Reading the interface between a nanobody and ribosome hibernation promoting factor

The target was ribosome hibernation promoting factor, or possibly one domain of it: MEIKVKAIHFNATDKLQDFIEKKVAKLEKLEENITKVEVTLNVVKPESANNKETAIHLFVPGAELHAEKTCDTFEEGVDLCVDILKRQLEKQKEKKSGK

The starting design was a nanobody (VHH): QVQLAESGGGLVQPGGSLRLSCSASGGIFDNALMGWYRQAPGKQRELVASIGAGPGGGTNYADSVKGRFTISRDNVEKRVYLEMNNLKPEDTAVYYCNAMDEADTYWGQGTQVTVSS

Predicted starting complex, target first:
Amino acid sequence: MEIKVKAIHFNATDKLQDFIEKKVAKLEKLEENITKVEVTLNVVKPESANNKETAIHLFVPGAELHAEKTCDTFEEGVDLCVDILKRQLEKQKEKKSGK
Amino acid sequence: QVQLAESGGGLVQPGGSLRLSCSASGGIFDNALMGWYRQAPGKQRELVASIGAGPGGGTNYADSVKGRFTISRDNVEKRVYLEMNNLKPEDTAVYYCNAMDEADTYWGQGTQVTVSS
């Protein structure tokens, strides 16, 4: 599984990048065929407290899944996006298994 | 402690030029999205220009200032600049330095630019 983390217009710390990689790696428990995960981090709306935008694209054979959240911190946004992707993967498995 | 300090504001005639400078302290400059915002009386604060950190960073300008204003950054001196040319009365505002790193948003105290005959 390849993990790419990109911060748009700013530089992310190694600590944040390590946090993201560890959280995203947990998705392999639900889907071992994940080929790539792309995480995009953006700082927006400087007048607002809720201005840390996280987007995660998850690449599996035959599909691409997506989650996006804007939160007070990138850590919170990553946690929420991973939860959304977990539910999407579970829904795919239920559909495949004939429900 | 992070501090942003603006300088270079003042009174100028229409068609004139000014150069604003913002110094950043507290170690955030190299990793931050740096920008200039302005607020005219009775209006909301608006983006004037921004400049990203690192090789992936670029510039962004408000439509009203494109071709007249230029943002730049000096990573050695930890300063961001706004070159303002062909100034117009509608450019009259308080100009604020802004920084956004992965954790926080920071604002300067502002510097007044007045464009009047």

Residues are numbered sequentially along each chain, not by an antibody scheme. Every structure and binding outcome here was computed, and nothing was measured.

The nanobody sat across two stretches of the target. Its CDR1 and CDR2 loops lay along the target's loop from His9 to Thr13, largely through backbone hydrogen bonds, and Glu102 of CDR3 reached in beside them. The target's stretch from Val43 to Glu47 met the binder's Leu33, Met100 and Thr105, along with framework residues Tyr37, Arg45 and Trp107. The binder's Arg45 formed a salt bridge with target Glu47.

Each candidate carried one edit and was compared with the parent sequence, meaning the best design up to that point.

1. The first edit was aspartate 30 to glutamine in CDR1, where the aspartate made a backbone hydrogen bond to target Asn11. The candidate was predicted to bind more weakly. That bond survived, but the binder's Met100 lost contact with target Val44. The longer side chain may have suited the loop less well, although the contacts gave no clear cause.

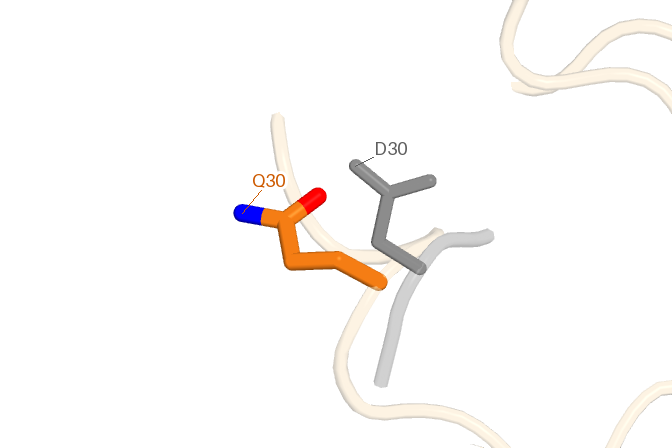
Aspartate 30 to glutamine, with no target residue near enough to draw; close-ups show the old side chain in gray, the new one in orange and target residues in blue. Dashes in these pictures mark polar contacts in a single prediction; the description keeps to bonds found in a majority of the models.

2. Alanine 103 to glycine removed a CDR3 methyl group that only grazed target Lys52. Predicted affinity decreased sharply, and no reliable binding pose emerged. So slight a contact hardly explained this. Glycine may instead have loosened the loop that positioned the binder's Glu102.

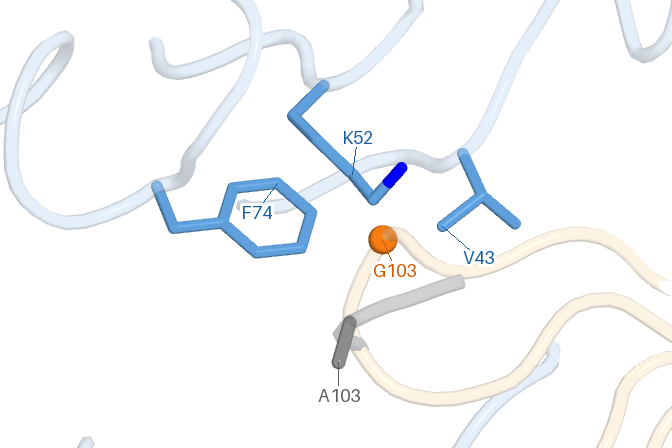
Alanine 103 to glycine, overlaid on the parent's pose, with target Val43, Lys52 and Phe74.

3. In CDR1, alanine 32 to glycine altered a residue that brushed target His9. Predicted affinity was essentially unchanged, and the parent was kept. The glycine lightly touched target His9 and Phe10. Elsewhere, the binder's Met100 gained contact with target Asn51, while its Glu102 came near the similarly charged target Glu75. The methyl group apparently contributed little.

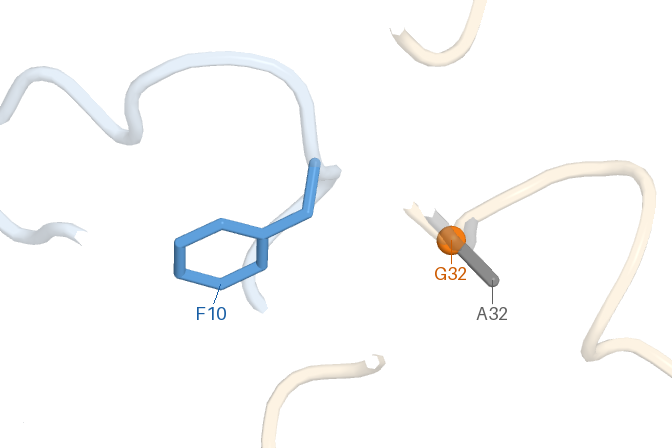
Alanine 32 to glycine, with target Phe10.

4. Threonine 105 to glutamate replaced a CDR3 residue that rested against target Pro46 and hydrogen-bonded to target Asn51. The edit was predicted to impair binding severely, and the complex could not be modelled with confidence. A longer, charged side chain probably could not fill both roles, and it may have been repelled by target Glu47.

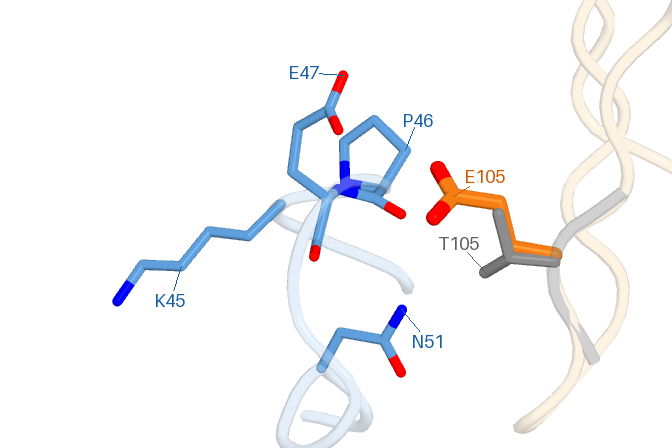
Threonine 105 to glutamate, overlaid on the parent's pose, with target Lys45, Pro46, Glu47 and Asn51.

5. Aspartate 30 to threonine returned to the CDR1 residue with a backbone hydrogen bond to target Asn11. This candidate was predicted to bind far more weakly and had no dependable pose. Threonine branches right beside the backbone, which may have disfavored the loop shape needed for that bond.

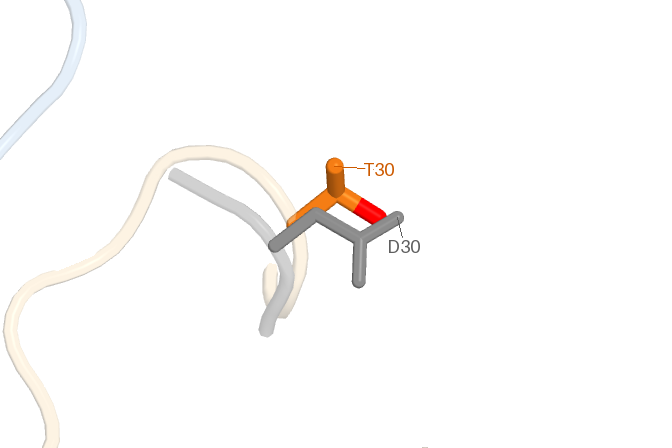
Aspartate 30 to threonine, with no target residue near enough to draw.

6. Glycine 52 to tyrosine put an aromatic ring in CDR2, where the glycine had scarcely reached target His9. Predicted affinity decreased greatly. The tyrosine both hydrogen-bonded to His9 and lay against it, so the new contacts did not explain the loss. The ring may have been too bulky to fit without strain.

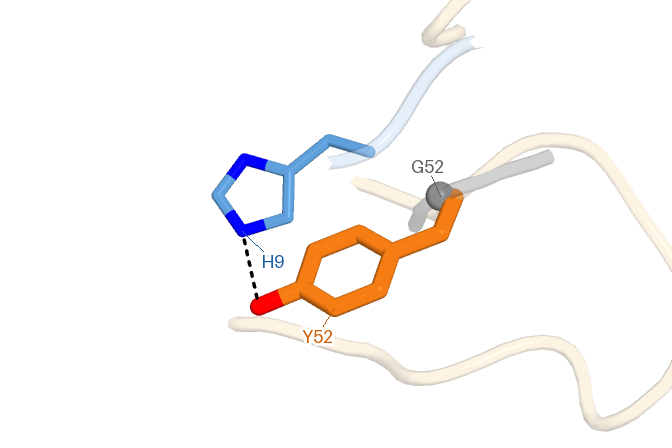
Glycine 52 to tyrosine, with target His9.

7. Also in CDR2, glycine 54 to proline changed a residue in faint contact with target Asn11. The edit was predicted to improve binding, and the candidate became the parent sequence. Pro54 made a backbone hydrogen bond to Asn11, although the binder's Glu102 now lay near the negative charge of target Glu75. Proline restricts the backbone and may have held CDR2 in a shape ready to bind.

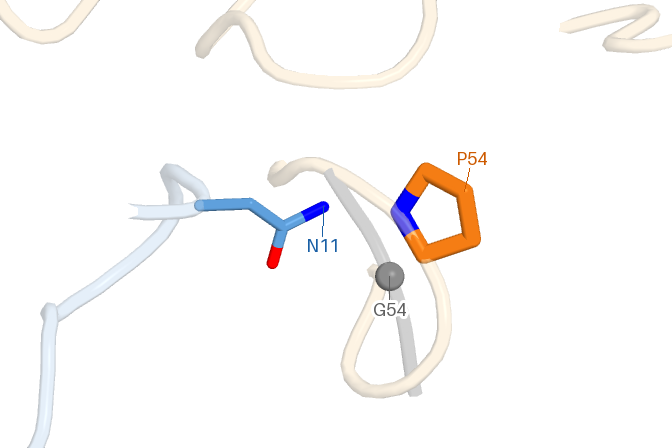
Glycine 54 to proline, with target Asn11.

8. Glutamate 102 to aspartate shortened a CDR3 side chain that lay against target Phe10, Thr13, Leu16 and Phe74, near Glu75, and hydrogen-bonded to both the backbone and side chain of Thr13. The candidate was predicted to bind much more weakly, and its placement was uncertain. Since the charge was unchanged, the likely problem was reach: glutamate's extra methylene may have let it meet Thr13 comfortably while covering the hydrophobic residues.

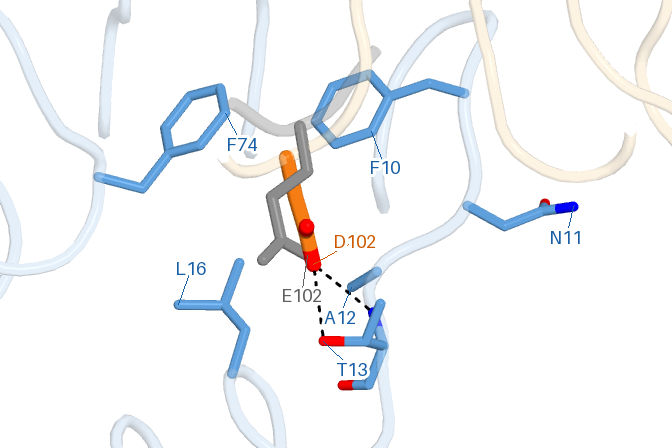
Glutamate 102 to aspartate, with target Phe10, Asn11, Ala12, Thr13, Leu16 and Phe74.

9. Proline 54 to tyrosine replaced the CDR2 residue whose backbone hydrogen bond went to target Asn11. A large decrease in predicted affinity followed, with no trustworthy pose. Tyrosine gave up proline's rigidity and added bulk that may have crowded the target's loop.

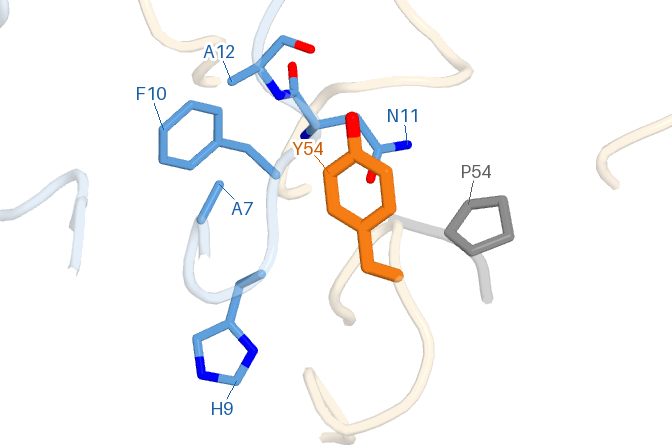
Proline 54 to tyrosine, overlaid on the parent's pose, with target Ala7, His9, Phe10, Asn11 and Ala12.

10. Methionine 100 to isoleucine changed the CDR3 side chain spanning target Val43, Val44 and Pro46. This was predicted to impair binding greatly. Isoleucine kept Val43 and Pro46 but lost Val44. The binder also lost the bond from Asp30 to target Asn11, and the packing of Leu33 on target Val43 and of Tyr37 on target Pro46. The shorter, branched side chain probably fitted less well than flexible methionine and shifted the whole interface.

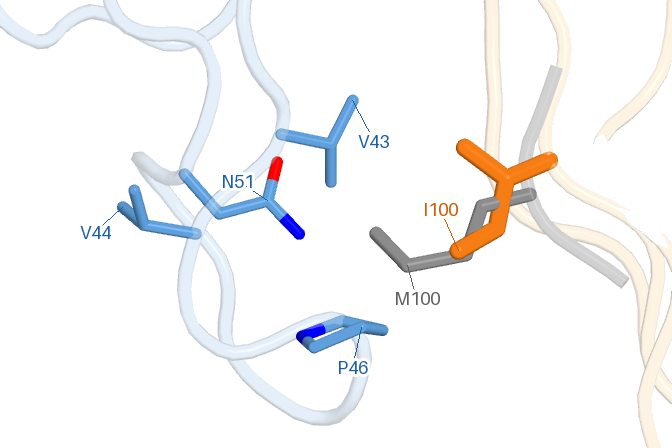
Methionine 100 to isoleucine, with target Val43, Val44, Pro46 and Asn51.

11. Aspartate 104 to leucine made a CDR3 position hydrophobic where the aspartate had just skimmed target Lys52. Predicted affinity decreased. Leucine found no stable partner, and the binder's Met100 and Trp107 lost contact with target Val44 and Glu47, respectively. The binder's Glu102 was no longer close to target Glu75, but this evidently did not compensate. Aspartate may have offered a loose attraction to Lys52 or supported the loop's shape.

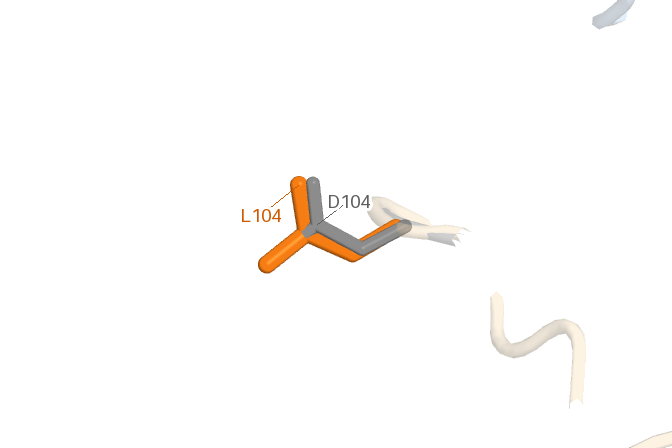
Aspartate 104 to leucine, with no target residue near enough to draw.

12. Asparagine 98 to aspartate added a charge at the base of CDR3, where the asparagine made only marginal contact with target Pro46. The candidate was predicted to bind far more weakly, and no convincing pose was found. The two side chains are nearly the same size, so the likely cost was a partly buried charge or the loss of a hydrogen-bond donor.

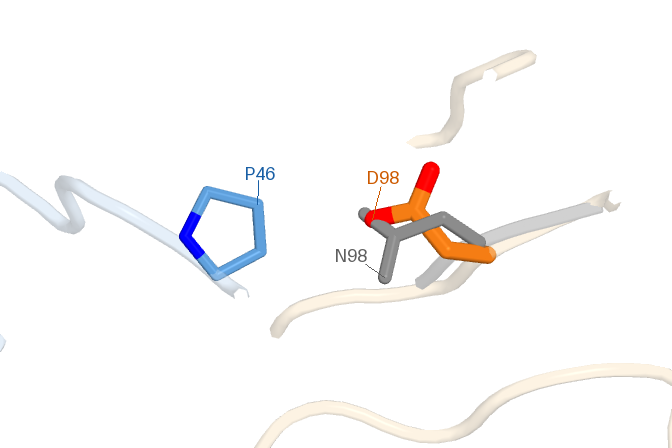
Asparagine 98 to aspartate, overlaid on the parent's pose, with target Pro46.

13. Alanine 53 to glutamate enlarged a CDR2 residue that paired backbone to backbone with target His9 and sat against target Phe10. Predicted affinity decreased steeply, leaving the binding geometry unresolved. With the backbones so close, there was probably little room for a long, charged side chain.

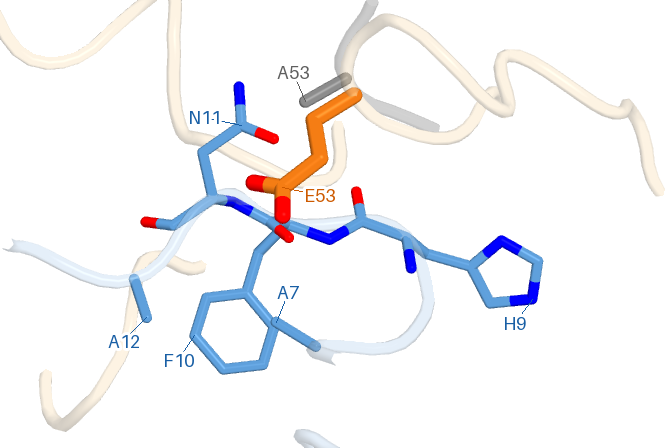
Alanine 53 to glutamate, overlaid on the parent's pose, with target Ala7, His9, Phe10, Asn11 and Ala12.

14. Glycine 52 to aspartate revisited the CDR2 position that hardly touched target His9. The candidate was predicted to bind more tightly and became the parent sequence, retaining Pro54. Asp52 hydrogen-bonded to His9 and packed against it. The binder's Met100 gained target Asn51, its Glu102 was no longer near target Glu75, and its Asn31 lost a hydrogen bond to target Asn11 while keeping the backbone pairing. Tyrosine had made the same kinds of contact with His9, so aspartate's advantage probably lay in its compact size or its charge.

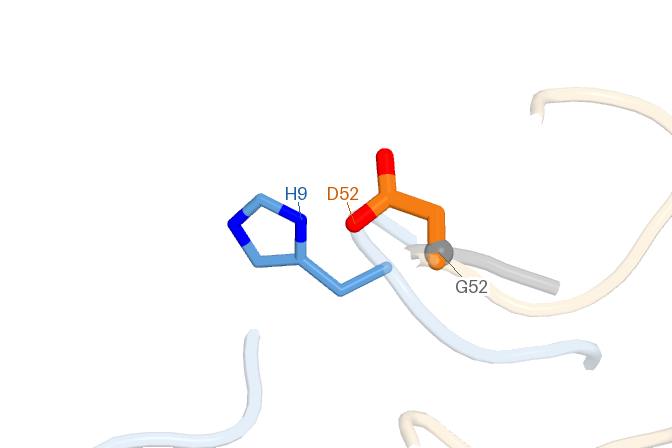
Glycine 52 to aspartate, with target His9.

15. Glutamate 102 to aspartate was tried again, now with Asp52 present. The glutamate still touched target Phe10, Thr13, Leu16 and Phe74 and hydrogen-bonded to Thr13. The edit was predicted to impair binding, though less severely than before. Aspartate kept those contacts and added target Ala12, but the binder's Leu33 lost target Val43 and its Met100 lost target Asn51. The shorter side chain may have reached its partners only by drawing the binder away from others.

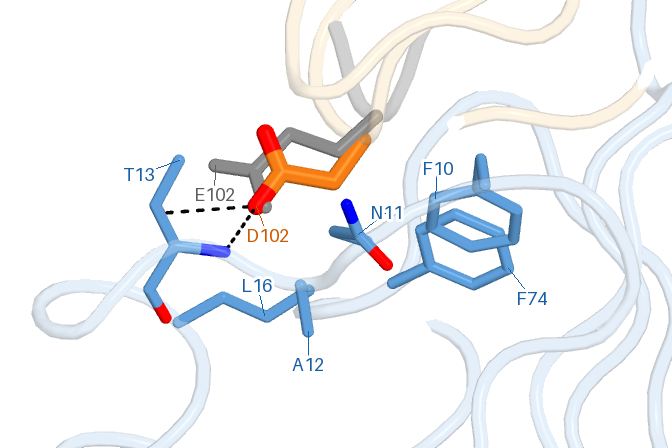
Glutamate 102 to aspartate in the Asp52 design, with target Phe10, Asn11, Ala12, Thr13, Leu16 and Phe74.

16. Aspartate 30 to asparagine removed the charge from the CDR1 residue linked by a backbone hydrogen bond to target Asn11. Predicted affinity stayed about the same, and the parent was retained. The bond persisted. Together with the glutamine and threonine results, this suggested that side-chain shape mattered more here than charge.

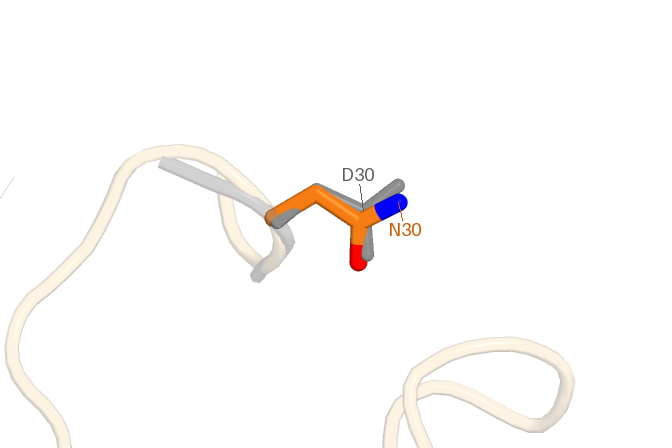
Aspartate 30 to asparagine, with no target residue near enough to draw.

17. Asparagine 31 to glutamate changed a CDR1 residue that lay against target Asn11 and paired with its backbone. The candidate was predicted to bind much more weakly and could not be placed reliably. Added length and charge may have disrupted the close approach of the two loops.

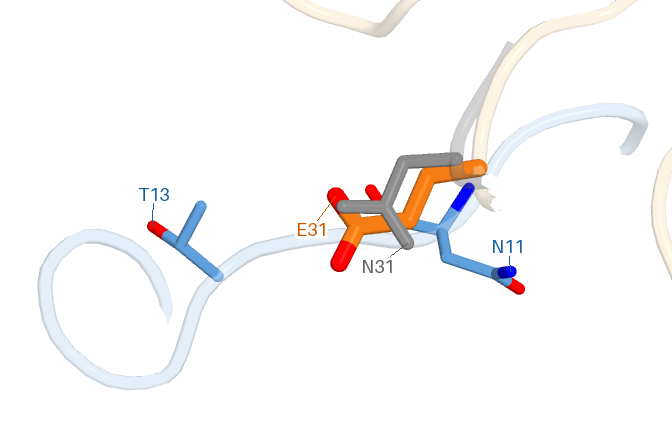
Asparagine 31 to glutamate, overlaid on the parent's pose, with target Asn11 and Thr13.

The best design overall was candidate 14, which combined glycine 54 to proline with glycine 52 to aspartate. It was predicted to bind more tightly than the starting design, and its interface was modelled with confidence.

Its sequence was: QVQLAESGGGLVQPGGSLRLSCSASGGIFDNALMGWYRQAPGKQRELVASIDAPPGGGTNYADSVKGRFTISRDNVEKRVYLEMNNLKPEDTAVYYCNAMDEADTYWGQGTQVTVSS

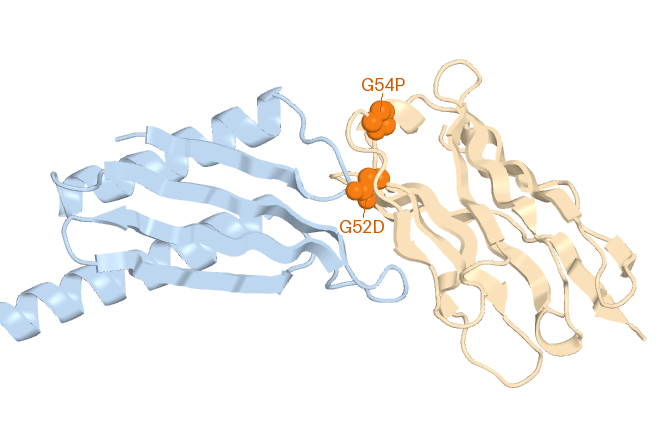
The whole final complex, with the target in pale blue, the binder in pale orange and the side chains that differ from the start as orange spheres.

Along the target's loop from His9 to Thr13, the predictions favored close backbone pairing by compact binder residues: aspartate or asparagine at 30, asparagine at 31 and alanine at 53. They also favored a small acidic partner for target His9 at 52 and a rigid proline at 54. At binder position 102, they preferred the full length of glutamate, which bonded to target Thr13 while resting against Phe10, Leu16 and Phe74.

Around target Val43, Pro46 and Asn51, the predictions favored flexible, hydrophobic methionine at binder position 100 and small, polar threonine at 105. The binder's Leu33, Tyr37 and Trp107 supplied further packing, and its Arg45 paired with target Glu47, though none of these was varied.

The predictions disfavored tyrosine at binder positions 52 and 54, new negative charges at 31, 53, 98 and 105, glutamine at 30, and branching next to the backbone at 30 and 100. They also favored keeping the binder's Ala103 and Asp104, which made little contact with the target but may have helped to shape CDR3.